The target is the uncharacterized protein AF_1993 from Archaeoglobus fulgidus.

Target sequence: NYYYEANYDKELVAYDEGVFNDRVHFTSELLGPGTYRIIAGGTGIVEDIEIIDRSGNVVAKHEDTTNLLYGSSNSFVVRVNYAPPNPGEEYEATIEIYRYVEK

Starting minibinder: SKVRITIKIEADSPEEAKKLLEEILKFALELARKLGYTVRYRIKIEDGTIEIEIFVEAEDPEVAREFAKKIEQLAREIADQMGVKVEITIEVE

All structures here are computed rather than measured, as is every verdict on whether a substitution strengthens, weakens or maintains binding.

## Mutant 1

Q: How does Y37I/R40M, in the binder's strand 2 and the loop before it, compare with the starting design?

A: It ranks about the same, so the start remains the running best. Binder residue 37 only grazes target Ser73, as either tyrosine or isoleucine. Met40 rests against target Val59 and Tyr70 just as Arg40 did, which suggests that this contact depends more on a long side chain than on a charge.

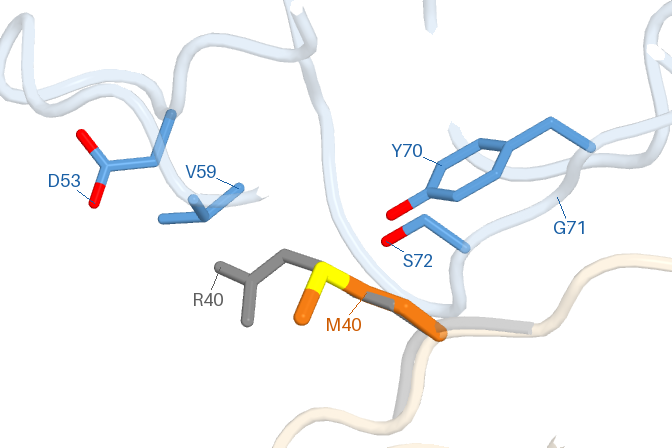
R40M, with the old side chain in gray, the new one in orange, and target Asp53, Val59, Tyr70, Gly71 and Ser72 in blue. The close-ups each come from a single predicted structure, whose polar contacts are dashed; the text counts only contacts that most of the models share.

## Mutant 2

Q: What does T38I, in strand 2, do?

A: The ranking hardly moves, and the substitution is not kept. Binder Thr38 both touches target Asn74 and hydrogen-bonds to it. Isoleucine keeps the contact but has no hydroxyl for the bond, while binder Ile45 and Ile50 gain contact with target Tyr3. That hydrogen bond appears dispensable.

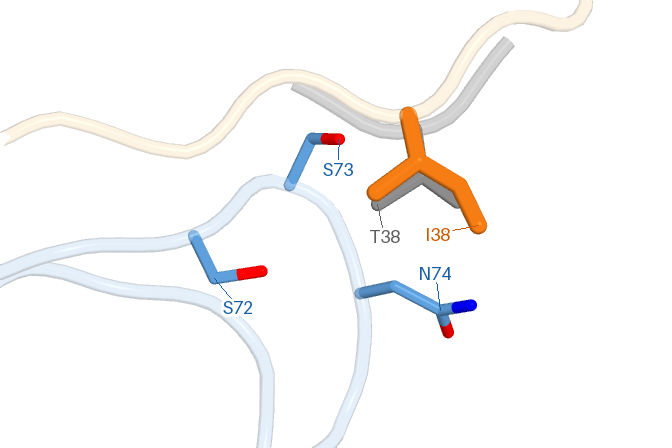
T38I beside target Ser72, Ser73 and Asn74.

## Mutant 3

Q: How does K18L/T38I fare, pairing that substitution with one in helix 1?

A: It ranks better and becomes the running best. Binder Lys18 lay against target Tyr3, Tyr4, Asn7 and Tyr8; Leu18 meets Tyr3, Tyr4 and Asn7 in this model. Ile38 again touches target Asn74 without a hydrogen bond. Since T38I alone was neutral, K18L is the likely source of the gain, perhaps because a tyrosine-rich patch suits a compact hydrophobic side chain better than a flexible, charged one.

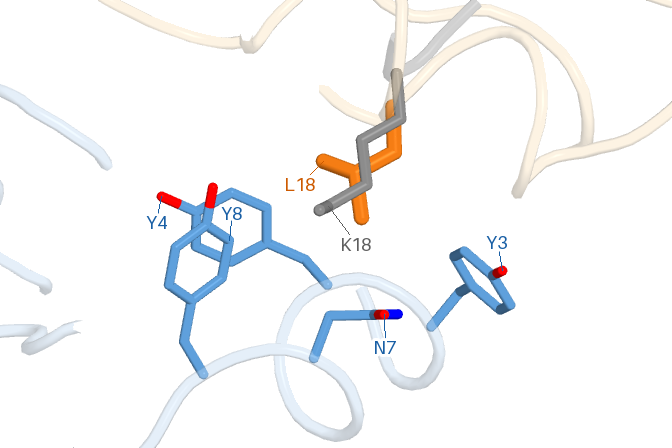
K18L among target Tyr3, Tyr4, Asn7 and Tyr8.

## Mutant 4

Q: What happens with L18K/Y37I/I38R, spanning helix 1, the loop and strand 2?

A: This mutant ranks far worse than the running best and is dropped. The restored Lys18 only brushes target Tyr3 and Asn7, and loses Tyr4. Ile37 stays marginal to target Ser73, Arg38 still touches target Asn74, and binder Arg40 gains a hydrogen bond to target Tyr70. Poorer packing at position 18 is a plausible cause, though the substitutions are not tested separately here.

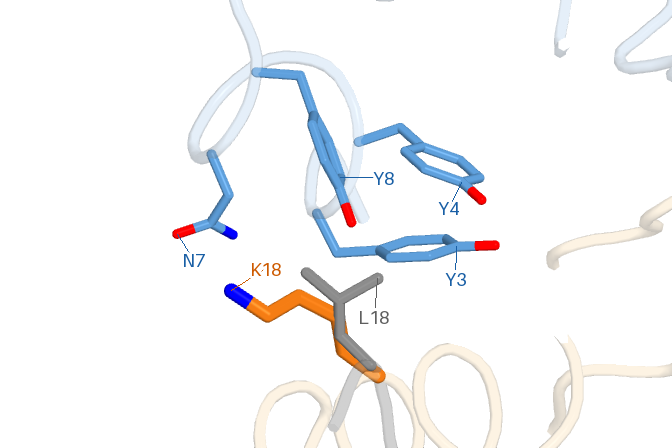
L18K with target Tyr3, Tyr4, Asn7 and Tyr8.

## Mutant 5

Q: And L18K/Y37I/I38Y, with tyrosine at binder position 38?

A: It too ranks far worse, leaving the running best unchanged. Lys18 now lies against target Asn7 and Tyr8, without leucine's contacts to Tyr3 and Tyr4. Tyr38 touches target Asn74, Ile37 skims target Ser73, and Arg40 again bonds to target Tyr70. A similar loss with different residues at 38 casts suspicion on the shared lysine, although both replacements for Ile38 could also carry a cost.

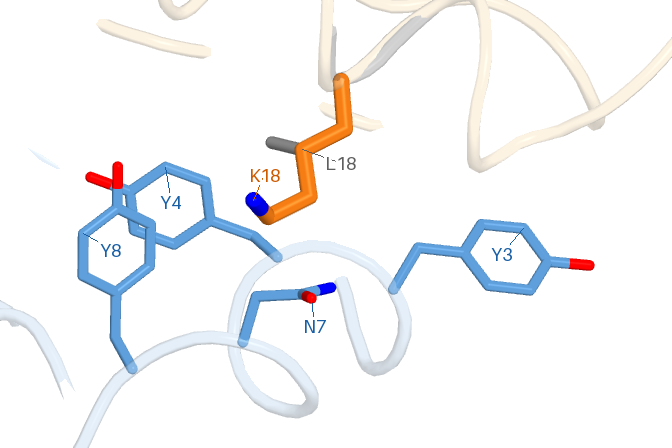
L18K next to target Tyr3, Tyr4, Asn7 and Tyr8.

## Mutant 6

Q: What is the effect of E22M, in helix 1?

A: It ranks level with the running best and is not carried forward. Binder Glu22 leans on target Tyr8 and hydrogen-bonds to it; methionine retains only the packing. Elsewhere, binder Lys26 forms a salt bridge with target Glu102. The lost bond may be worth little, or the new pairing may offset it.

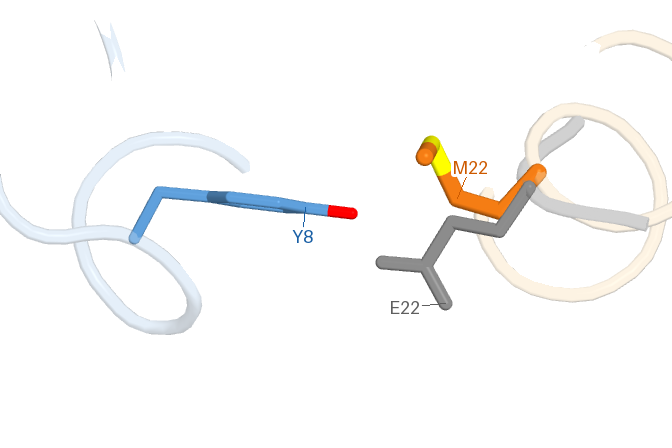
E22M beside target Tyr8.

## Mutant 7

Q: How does the design respond to V39S, in strand 2?

A: It ranks far worse, so Val39 stays. Either residue hydrogen-bonds through its backbone to target Ser73, so those bonds do not explain the drop. Binder Ile38 loses contact with target Asn74, while Leu21 and Ile43 gain target Tyr4, and Ile45 gains target Tyr3. Valine is hydrophobic and favors strands, so a small polar serine may support this part of the binder less well.

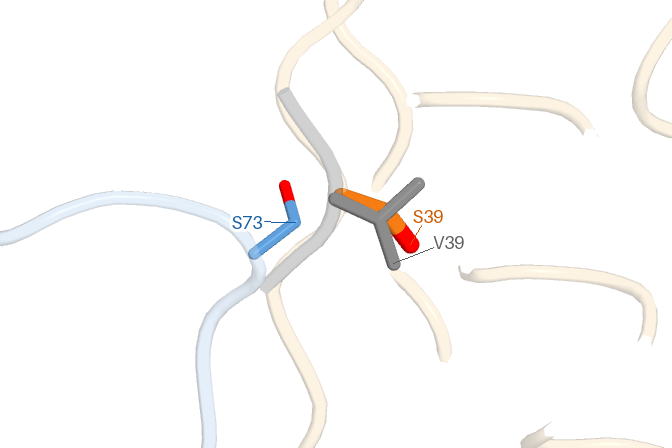
V39S next to target Ser73.

## Mutant 8

Q: What does the loop substitution Y37I do on its own?

A: It ranks slightly better and joins K18L/T38I in the running best. Both side chains make only glancing contact with target Ser73, so the contacts offer no explanation. The effect is small and did not show alongside R40M in the starting design.

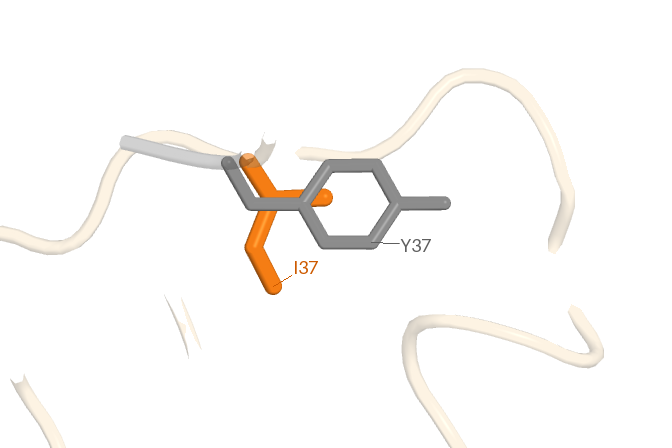
Y37I, with no target residue close enough to be drawn.

## Mutant 9

Q: Where does V39I/F55W/R65E rank, with changes in strand 2, strand 3 and helix 2?

A: About where the running best does, and none of it is kept. Ile39 preserves the backbone bonding to target Ser73 and extends it to Ser72. Trp55 just reaches target His62 and Tyr70, where Phe55 had no lasting contact, and residue 65 has none in either form. Binder Arg42 trades packing against target His62 for a hydrogen bond. Together these shifts bring no evident advantage.

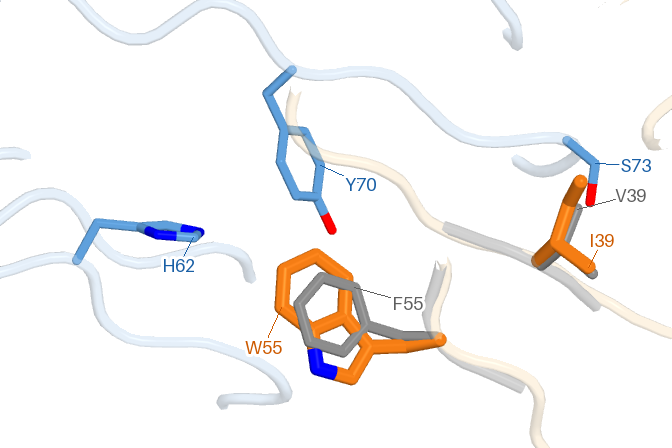
V39I/F55W with target His62, Tyr70 and Ser73.

## Mutant 10

Q: What comes of K19R/V39I, in helix 1 and strand 2?

A: The ranking is essentially unchanged, and the running best stands. Neither lysine nor arginine at 19 engages the target steadily, and Ile39 keeps valine's backbone bonds to target Ser73. Target Tyr3 gains binder Ile45 and Ile50 as neighbors but loses Glu15. Position 39 seems to accept isoleucine, which is branched and hydrophobic like valine.

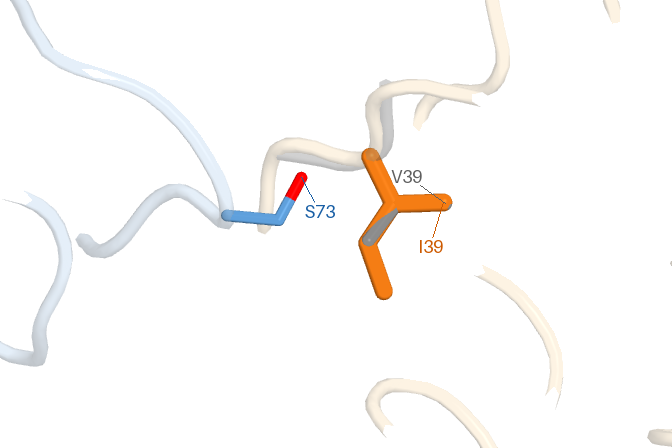
V39I beside target Ser73.

## Mutant 11

Q: How does V39Q/I45L, toward opposite ends of strand 2, compare?

A: It ranks far worse and is discarded. Gln39 retains the backbone bonds to target Ser73, and Leu45 touches target Asn1, Tyr4 and Leu69 as Ile45 did. Around them, binder Glu15, Leu29 and Tyr41 lose their packing with target Tyr3, Ser73 and Ser72 respectively, although Leu21 gains target Tyr4 and Arg42 bonds to target His62. The result echoes V39S and suggests that polar residues suit position 39 poorly, but I45L may share the blame.

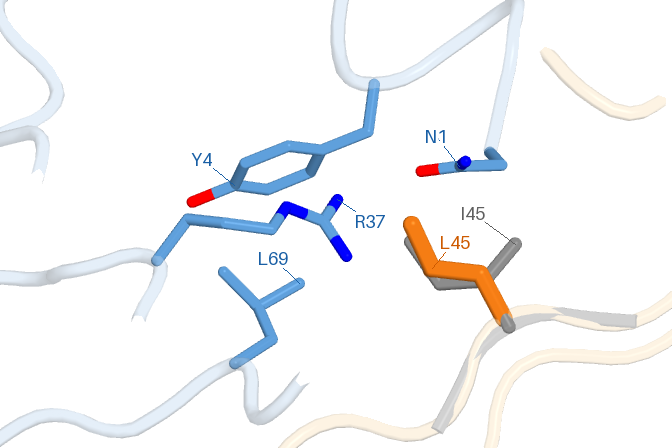
I45L among target Asn1, Tyr4, Arg37 and Leu69.

## Mutant 12

Q: What does K2R, in strand 1, change?

A: It ranks neither better nor worse and is left behind. Binder Lys2 has no persistent target contact, and the longer arginine only grazes target Val59. Preserving the charge at the rim of the interface probably alters too little to matter.

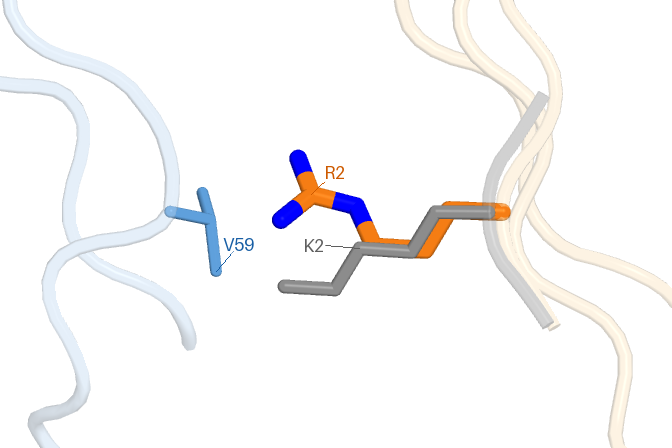
K2R near target Val59.

## Mutant 13

Q: How does K19R/I38F/V39I/I50F fare, across helix 1 and strands 2 and 3?

A: It roughly ties with the running best, which is retained. Phe38 takes over the contact with target Asn74, Ile39 keeps the backbone bonds to target Ser73, and residues 19 and 50 lack stable target contacts before and after. Binder Arg40 adds hydrogen bonds to target Tyr70 and the Val59 backbone, while Arg42 bonds to target His62 in place of packing there. Extra hydrogen bonds need not improve predicted binding, possibly because they replace bonds to water.

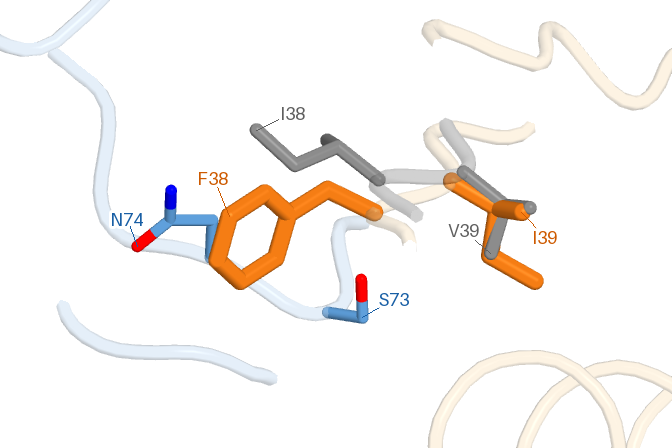
I38F/V39I with target Ser73 and Asn74.

## Mutant 14

Q: What results from E10T/L18F/V39I/I71L, in strand 1, helix 1, strand 2 and helix 2 respectively?

A: It ranks better, and all four substitutions enter the running best. Phe18 lies against target Tyr3, Tyr4, Asn7 and Tyr8, as Leu18 does in the preceding best. Residues 10 and 71 make no sustained target contact in either form, and Ile39 keeps its backbone bonds to target Ser73. Binder Tyr41 gains a hydrogen bond to the backbone of target Gly34, and Ile43 reaches target Tyr4. An aromatic ring may fit the tyrosine patch more fully than leucine, but no mutant isolates L18F, so the credit belongs to the set.

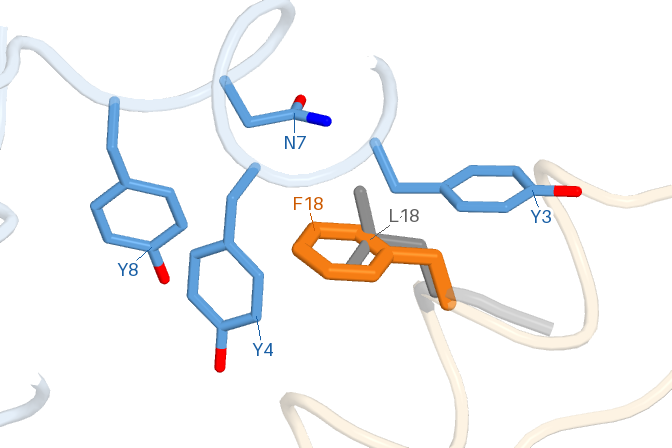
L18F among target Tyr3, Tyr4, Asn7 and Tyr8.

## The resulting design

The overall best is mutant 14, which carries E10T/K18F/Y37I/T38I/V39I/I71L relative to the start. It ranks far better than the starting design, and its interface is predicted with confidence.

Final sequence: SKVRITIKITADSPEEAFKLLEEILKFALELARKLGIIIRYRIKIEDGTIEIEIFVEAEDPEVAREFAKKLEQLAREIADQMGVKVEITIEVE

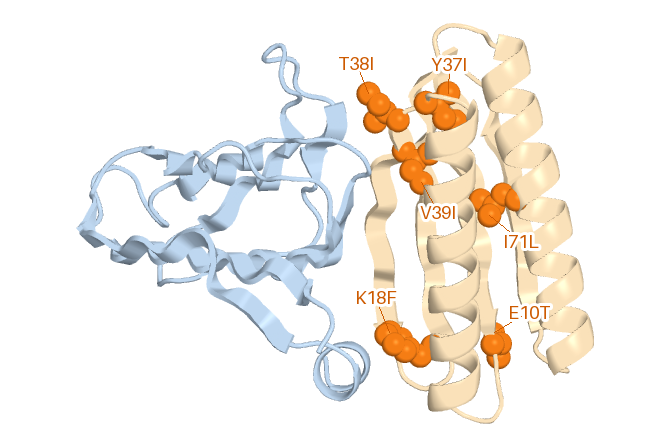
The whole final complex, with the target in pale blue, the binder in pale orange and the side chains that differ from the start as orange spheres.

## What this target wants

The predictions favor a binder that pairs a strand with the target's own. Binder Ile39, Tyr41 and Ile43 form backbone hydrogen bonds with target Ser73, Gly71 and Leu69 respectively. Tyr41 also bonds to target Gly34 and Thr35, Arg40 covers target Val59 and Tyr70, and the positive Arg42 and Lys44 form salt bridges with target Asp64. Binder positions 41 to 44 were never varied, so their preferences rest on modelled contacts alone.

At the target's N-terminal tyrosine patch, the predictions favor a hydrophobic residue at binder position 18: leucine or, in the best design, phenylalanine. Binder Pro14, Glu22, Ile43 and Ile45 also touch this patch. Valine or isoleucine is favored at 39, and isoleucine slightly at 37. Positions 22 and 40 appear to tolerate methionine, and 38 accepts threonine, isoleucine or phenylalanine in the combinations tried.

The predictions argue against lysine at 18 and polar side chains at 39, most clearly serine, even when the backbone hydrogen bonds survive.